# A minibinder for a DUF2262 domain-containing protein

The target is a DUF2262 domain-containing protein from Nostocales, or possibly one domain of it: MDLPIIKHEILGKLVYNAELDWYESQIVVDETPISLSFSIENNHEVESILARASDVVRYLKHYAKDAEEYAVRKLLELKNETWLDEDETFLTSEEFKNQIILEGLVFSPDGEVEFYYNDGNIFFGHCIILTMDKDNCFIGAMIAG

The starting minibinder has 63 residues: MDLEKILKIIKFVIKIFSKRFSDDFKEEDFEEYKKGPIYLSKDGNELYLYTKNGNLFYIQIID

Predicted structure:
């Protein structure tokens, strides 16, 4: 299925990935590549999803800082109480934030944005997924792998 | 969380963190999660999903 390429001033070159059934692009923030994925279910959603994504990307450093603080609130205790290896000492809040790395953003039609973090091996290769709602409030956390 | 959302999470994890997954993963392997066993913890916060190749995908939801 060959859908058109969308060129966007902020989001870059959006290419349809037929195998995964979504549009993709990539941006670079502070020399770090970040994968963008757009979960578009019909053509009526395209404009609103791209506008949402543009806003999030324009202010990404702000949202990523909020995401990291949310991740600490929801996951630091989990790490130190249940995911700590025999040889590890407790992580501090700053150590936790310094080890996780934002690698992906997923934009959904309802305005939700999922932040996909490389866990820096805090959870032994399980990535961290943080959900921001349409009002820019973080409402959910999970680890997955 | 419904199965469609779970499958999307798996696809995004594999796409974003592709170095961890071999070229042996195929579209039909993702579909096997729909037919394979799904184990849920008593509190509903942990999911264990298996492919036909025996690979575990684990999800822990933080409430």
């Amino acid at each position: 299925m060959d859908l058109p390429i969308i060129k966007h001033e902020i989001l870059g070159k959006l290419v349809y990935n037929a195998e995964l059934d979504w549009y993709e692009s990539q941006i670079v923030v502070d020399e770090t590549p970040i994968s963008l994925s757009f979960s578009i279910e019909n053509n009526h959603e395209v404009e609103s999803i791209l506008a949402r994504a543009s806003d999030v990307v324009r202010y990404l450093k702000h949202y990523a800082k909020d995401a990291e603080e949310y991740a600490v609130r929801k996951l630091l205790e989990l790490k130190n109480e249940t995911w700590l290896d025999e040889d590890e000492t407790f992580l501090t809040s700053e150590e936790f934030k310094n080890q996780i790395i934002l690698e992906g953003l997923v934009f959904s039609p309802d305005g939700e944005v999922e932040f996909y973090y490389n866990d820096g091996n805090i959870f032994f290769g399980h990535c961290i997924i943080l959900t921001m709602d349409k009002d820019n409030c973080f409402i959910g956390a999970m680890i997955a792998g | 969380m419904d199965l469609e959302k779970i499958l999307k999470i798996i696809k995004f994890v594999i796409k974003i963190f592709s170095k961890r997954f071999s070229d042996d993963f195929k579209e039909e392997d993702f579909e096997e999660y729909k037919k394979g066993p799904i184990y849920l913890s008593k509190d509903g916060n942990e999911l264990y999903l298996y492919t036909k190749n025996g690979n575990l995908f684990y999800i822990q939801i933080i409430d």

The site lies mostly on the target's strands. Binder helix 1 and the residues just after it cover target W22, V106, Y116 and C127, among acidic residues such as E24, E114 and D119. Binder strand 3 makes backbone hydrogen bonds with the target's end, A141 to G145, while its side chains reach target K74, L75, L78 and W83.

The structures and binding effects here, however plausible, are computed rather than measured. Every mutation is in the binder, and each variant is compared with its parent, the best design up to that point.

## The binder's loops and helix 1

What verdict would you give K34P for binding the target?

Result: Favourable; predicted binding goes up, and K34P is carried forward. Neither lysine nor proline at this loop position keeps contact with the target, although binder F21 now rests against target G145. Proline restricts the backbone and may steady the loop, but the contacts alone do not establish a cause.

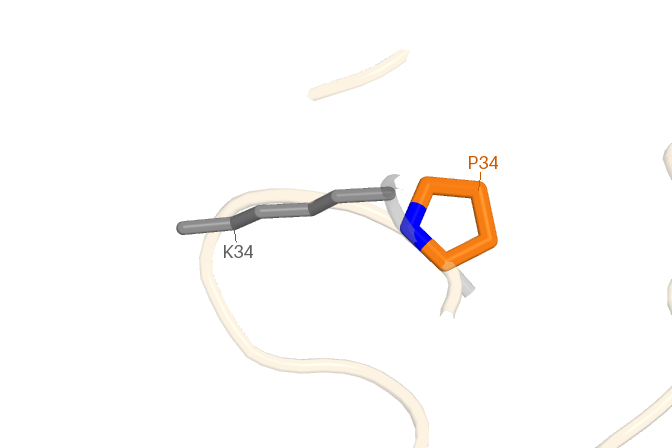
K34P, with no target residue near enough to draw; close-ups show old side chains in gray, new ones in orange and target residues in blue. These views use one predicted model apiece and draw its polar contacts as dashes; the text follows the consensus of the predictions, so the two can differ.

Are I9V, F12V and F30W together likely to strengthen binding?

Result: No, they probably weaken it greatly. In helix 1, F12 lies across target W22, S37, V106 and Y116, whereas the smaller valine meets V106 and E114. The binder moves, and its V13 leaves target Y116 and C127. V9 keeps target M142 and adds E114, while loop position 30 stays off the interface. Losing the ring is a plausible cause, though it is not tested alone.

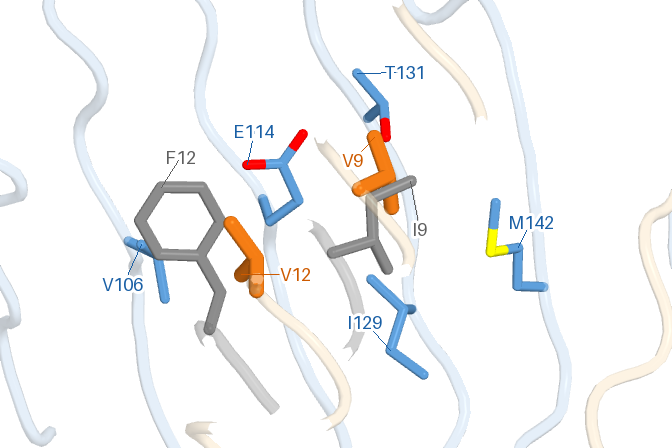
F12V and I9V near target V106, E114 and M142, with the old binder laid onto the new pose.

Should the N45L variant be considered a downgrade from the parent?

Result: No, it is predicted to be essentially a lateral move, and the parent stays. Neither residue at this loop position has lasting contact with the target, so the added hydrophobic surface presumably has nothing to bind.

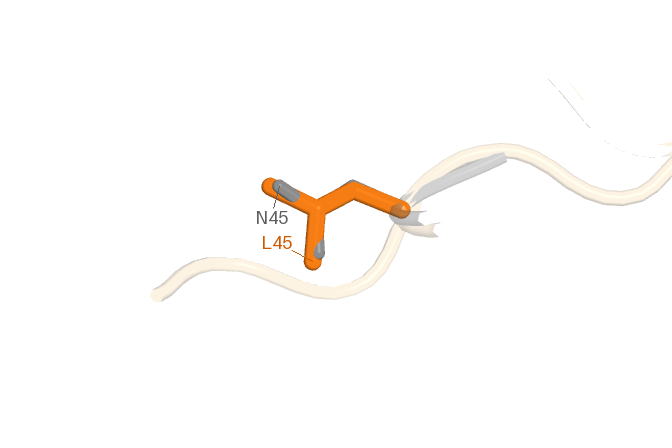
N45L, with no target residue close enough to be drawn.

## The face around target W22 and Y116

Is the combination of F12V, F17L and Q60E harmful or helpful?

Result: Very harmful, by prediction. Valine at 12 again gives up target W22 and Y116. F17, just past helix 1, touches target E103, Y116, Y117, N118 and C127, but leucine meets A144 instead as the binder repositions. On strand 3, E60 keeps the backbone bond to target I143 but loses the side-chain packing with L78 and I143. Removing both rings may leave the helix poorly seated.

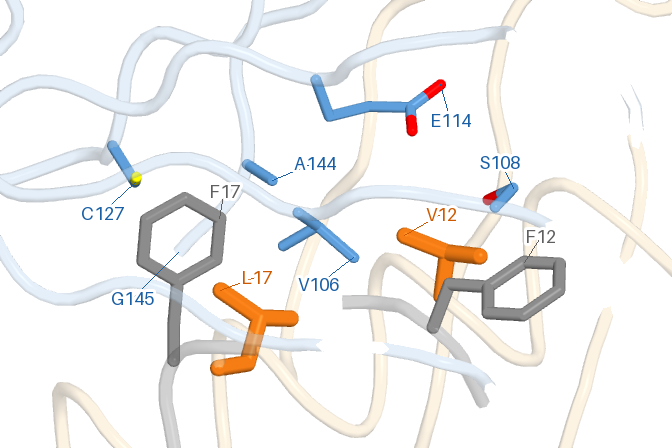
F12V and F17L near target V106, E114 and A144, with the old binder laid onto the new pose.

Consider F12Y, I16S and R20N. Do they raise, lower or preserve binding?

Result: They lower it in the model. Tyrosine retains target W22, V106 and Y116, trading S37 for L20. Serine loses the hold that I16 has on target E103, G104 and Y116. In helix 2, asparagine forfeits R20's salt bridge to target D119 and its hydrogen bonds to N118 and the G125 backbone. These shorter side chains look more costly than the tyrosine, but the effects cannot be separated.

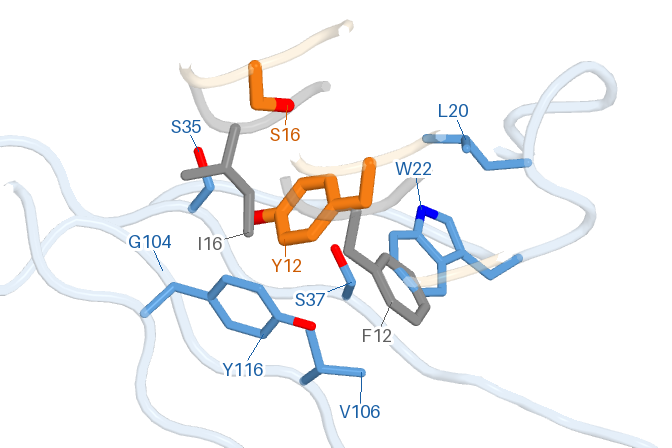
F12Y and I16S beside target L20, W22, G104, V106 and Y116.

Assume F12W, E27M and I61F are introduced. Is binding predicted to drop?

Result: Yes, sharply. Tryptophan keeps target V106 and Y116 but exchanges W22 and S37 for S35, E103 and G104, and binder V13 loses target Y116 and C127. In a loop, M27 adds target E19 to its L20 contact, and on strand 3, F61 settles against target M142. The larger ring at 12 may disturb the helix's fit by more than these additions repay.

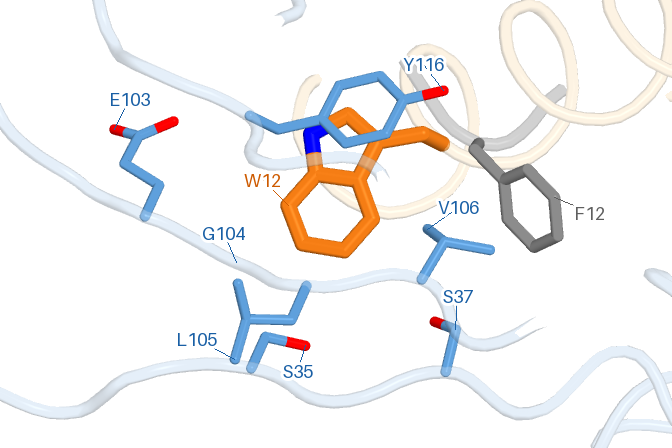
F12W among target S35, E103, G104, V106 and Y116.

What verdict would you give K15F?

Result: Unfavourable; expected binding goes down. Both side chains reach from helix 1 to target L20, W22 and E24, but only lysine forms a salt bridge with E24. Neighbouring binder I16 also loses target G104 and Y116. This single mutation suggests that a ring cannot stand in for the positive charge.

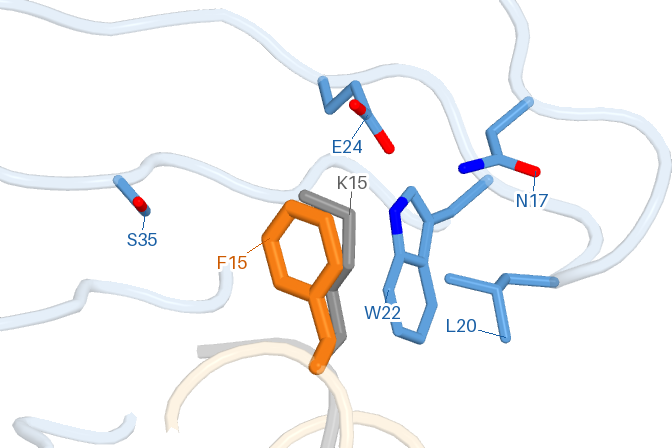
K15F beside target L20, W22 and E24.

Are F12K, F57N and Q60I likely to strengthen binding?

Result: No, they probably weaken it severely. The variant has no reliably predicted position on the target, so its contacts cannot be read. The mutations put a charge where F12 covers target W22, V106 and Y116, remove the strand 3 ring lying on target A144 and G145, and replace the glutamine beside L78 and I143. Both sides of the interface may suffer at once.

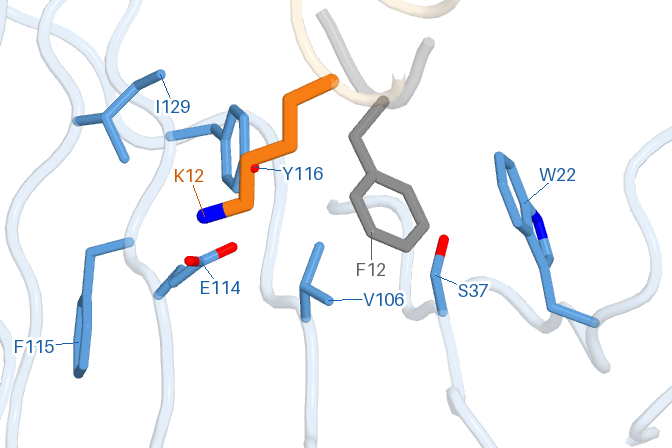
F12K near target W22, V106 and Y116, with the variant laid onto the earlier design's pose.

Should a variant with K15V, I16V and F57W be considered a downgrade?

Result: Yes, a large predicted downgrade. V15 retains only target L20, losing W22 and the E24 salt bridge. V16 no longer holds target E103, G104 or Y116, so valine seems too short at both helix positions. Despite its size, W57 leaves target A144 and merely grazes G145.

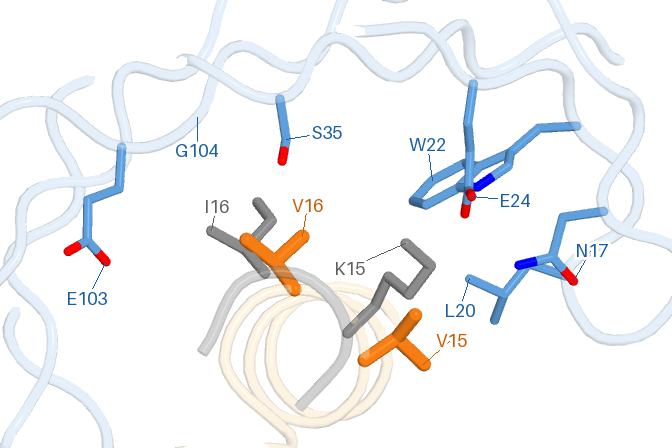
K15V and I16V near target L20, W22, E24, E103 and G104.

Are F12L, F17L and F57H together harmful or helpful?

Result: Harmful, the prediction suggests. The binder slides, with L12 on target V106 and E114, and L17 on target A144 and G145. Neither reaches target Y116 as the phenylalanines do. H57 loses target A144 but gains a hydrogen bond to the G145 backbone. Hydrophobicity alone seems insufficient at 12 and 17, where the shape of the rings may matter.

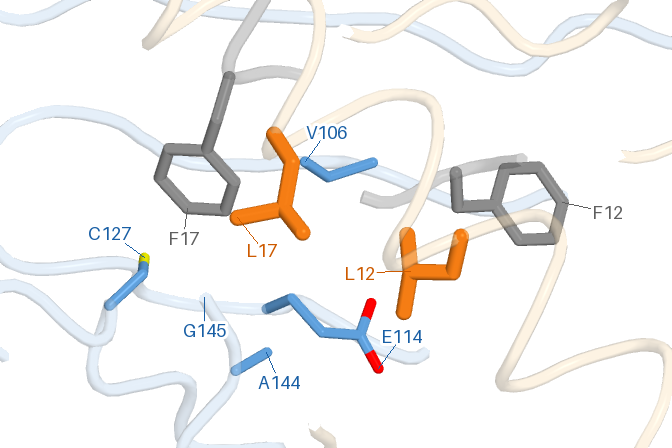
F17L and F12L near target V106, E114, A144 and G145, with the old binder laid onto the new pose.

Consider I16M. Does it raise, lower or preserve binding?

Result: It lowers computed binding. Methionine touches target E103, G104 and Y116 just as isoleucine does, so its own contacts do not explain the loss. Nearby, however, binder I9, F12 and K15 lose target M142, S37 and L20 respectively. Isoleucine's branched shape may seat the helix better than a longer, more flexible chain.

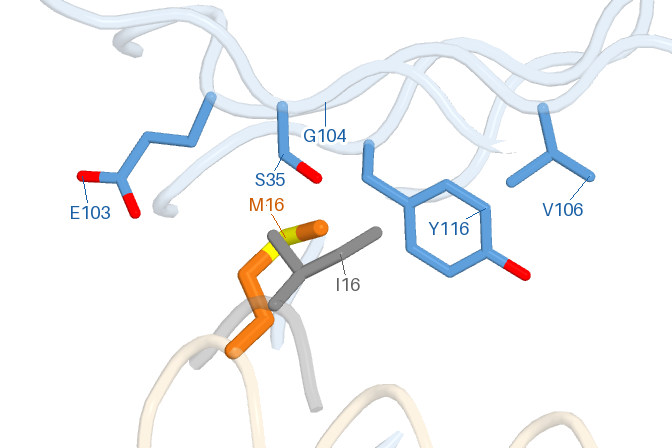
I16M beside target E103, G104 and Y116.

## The flanks of the helical contact

Assume R20W, F21Q and F57Y are introduced. Is binding predicted to drop?

Result: Yes, a drop is predicted. Tryptophan abandons R20's polar bonds to target N118, D119 and G125, lying instead on S35, G104, V106 and Y116. Q21 only brushes the target where F21 rests on G145, and Y57 keeps G145 but loses A144. The binder is displaced, its F12 leaving target W22 and S37, perhaps because the tryptophan competes for the surface helix 1 normally covers.

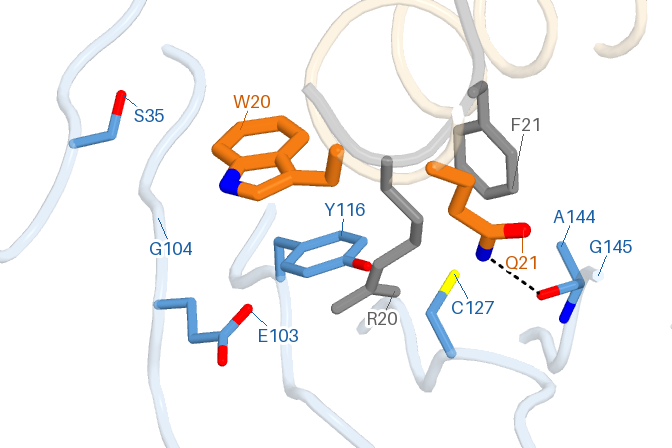
R20W and F21Q near target S35, G104, Y116 and G145, with the old binder laid onto the new pose.

What verdict would you give K5E?

Result: Unfavourable; modelled binding goes down. In the parent, K5 near the start of helix 1 forms a salt bridge with target E112. Glutamate finds no lasting partner, and the binder shifts, with M1 and I9 losing target M142 and F12 losing target W22. A negative charge probably suits this acidic patch poorly.

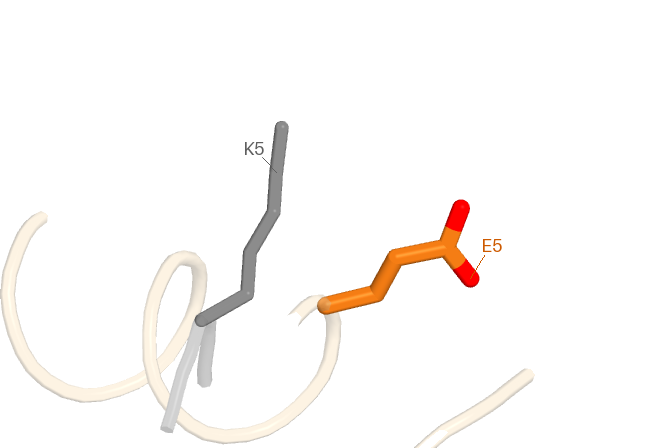
K5E, with the old binder laid onto the new pose and no target residue close enough to be drawn.

Are K5L, F17A and F57I likely to strengthen binding?

Result: No, a large loss is predicted. L5 exchanges the salt bridge to target E112 for contact with M142. A17 loses the whole patch around target Y116 and C127, and I57 only skims target G145. With a charge and two rings removed together, several losses probably add up.

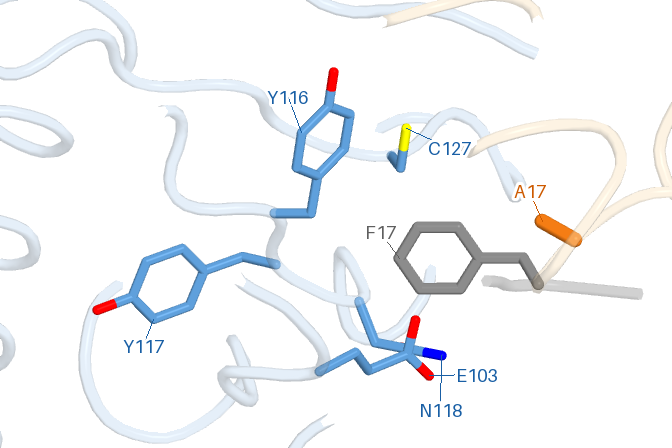
F17A facing target E103, Y116, Y117, N118 and C127.

## Strand 3 and the helix beside target E24

Should a variant with F57N, Y58F and I59L be considered a downgrade?

Result: Yes, a major one by prediction, and the model cannot place the binder with confidence. In the parent, F57 covers target A144 and G145, Y58 lies against target W83 and H126, and I59 hardly meets the target. Altering these neighbours may unsettle the strand pairing. F57N also appears in the earlier variant that cannot be placed, which makes it a suspect without isolating it.

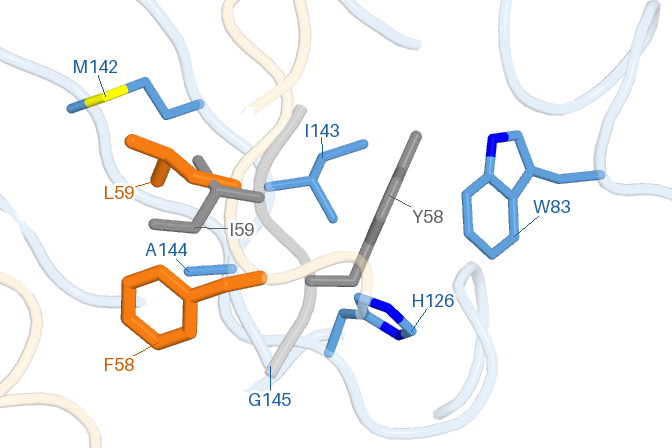
Y58F and I59L near target W83, H126 and M142 to G145.

Is the combination of V13T, K15R and Q60E harmful or helpful?

Result: Helpful, by prediction, and all three mutations join K34P in the new parent. T13 keeps target C127 but lets go of Y116. R15 preserves the contacts with target L20 and W22 and the salt bridge to E24. E60 retains target L78, I143 and the backbone bond to I143. Arginine's broad charged group may suit a site with both an acid and an aromatic ring, but the contacts show no clear gain and no mutation can take sole credit. Q60E's earlier appearance in a much poorer variant shows how a combination can obscure its parts.

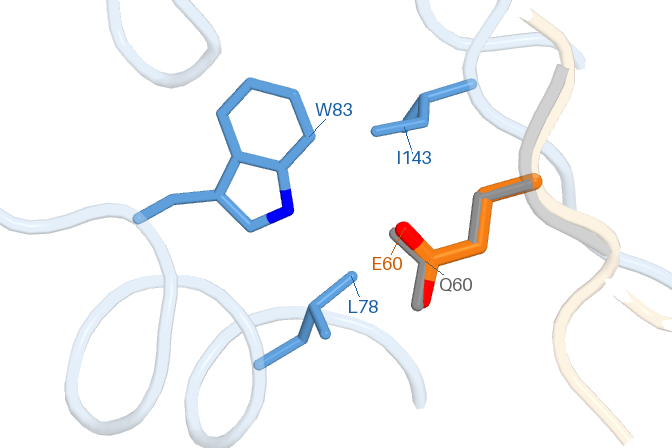
Q60E beside target L78, W83 and I143.

Consider I62V. Does it raise, lower or preserve binding?

Result: It roughly preserves predicted binding, and the parent keeps isoleucine. At the end of strand 3, valine still touches target K74 and L75 and makes the backbone bond to A141, though it loses the packing against A141. Binder I61 gains target M142. This position appears to tolerate a slightly smaller branched side chain.

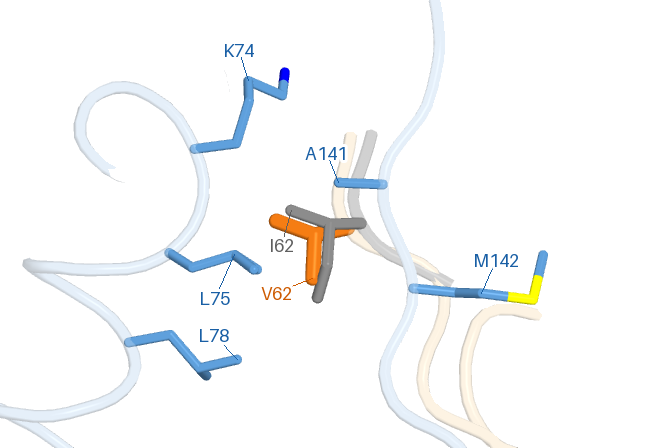
I62V beside target K74, L75 and A141.

Assume E31W, L56K and Y58F are introduced. Is binding predicted to drop?

Result: Yes, steeply. In a loop, W31 lies against target E19 and L20, where glutamate only brushes E19. On strand 3, position 56 remains marginal to target G145, and F58 keeps target W83, H126 and the backbone bond to G145. Binder E60 loses its packing with target L78 and I143, but the contacts do not explain so large a fall. The mutations might disturb the binder's own fold.

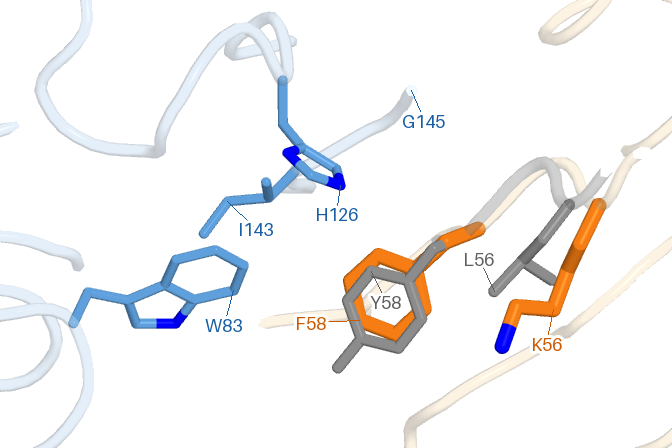
Y58F and L56K near target W83, H126 and G145.

What verdict would you give R15F?

Result: Strongly unfavourable; predicted binding falls a long way. Phenylalanine touches target L20, W22 and E24 but cannot form arginine's salt bridge. Binder T13 loses target C127, and I16 loses target G104 and Y116. As with K15F, a new salt bridge between binder R20 and target E103 does not compensate. Both single mutations point to a need for positive charge at 15.

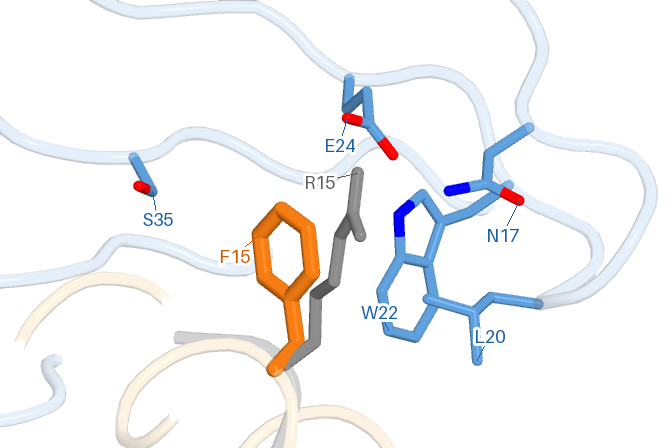
R15F beside target L20, W22 and E24.

## What this target wants from a binder

The best design carries V13T, K15R, K34P and Q60E. It is predicted to bind far better than the starting design, with a confidently modelled interface: MDLEKILKIIKFTIRIFSKRFSDDFKEEDFEEYPKGPIYLSKDGNELYLYTKNGNLFYIEIID

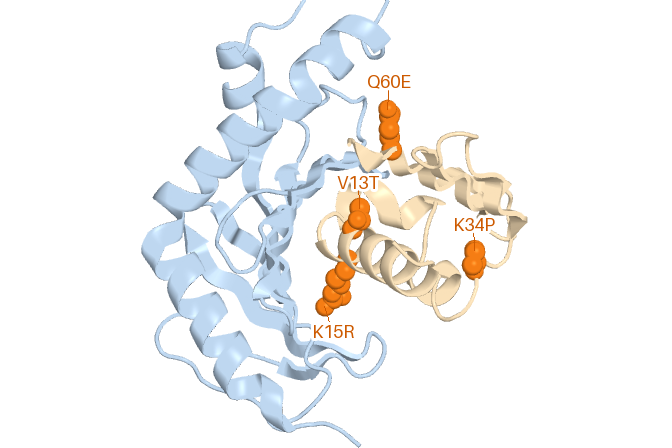
The whole final complex, with the target in pale blue, the binder in pale orange and side chains that differ from the start as orange spheres.

The predictions favor a closely fitted hydrophobic face: binder F12 over target W22, V106 and Y116, I16 at target G104 and Y116, and F17 against target Y116 and C127. Every variant replacing one of these fares worse, although only I16 is changed alone.

Around that face, they favor long, positive side chains: lysine at 5 for target E112, arginine or lysine at 15 for target E24, and, on evidence from combinations only, arginine at 20 for target D119.

On strand 3, they favor keeping the backbone pairing with target A141, I143 and G145, along with F57 and Y58, again judged only from combinations. Position 60 accepts glutamine or glutamate, and 62 accepts isoleucine or valine. Away from the interface, proline is preferred to lysine at 34.

The changes to avoid, by these predictions, are a negative charge at 5, an uncharged side chain at 15, and swaps that shrink or enlarge the fitted hydrophobic residues.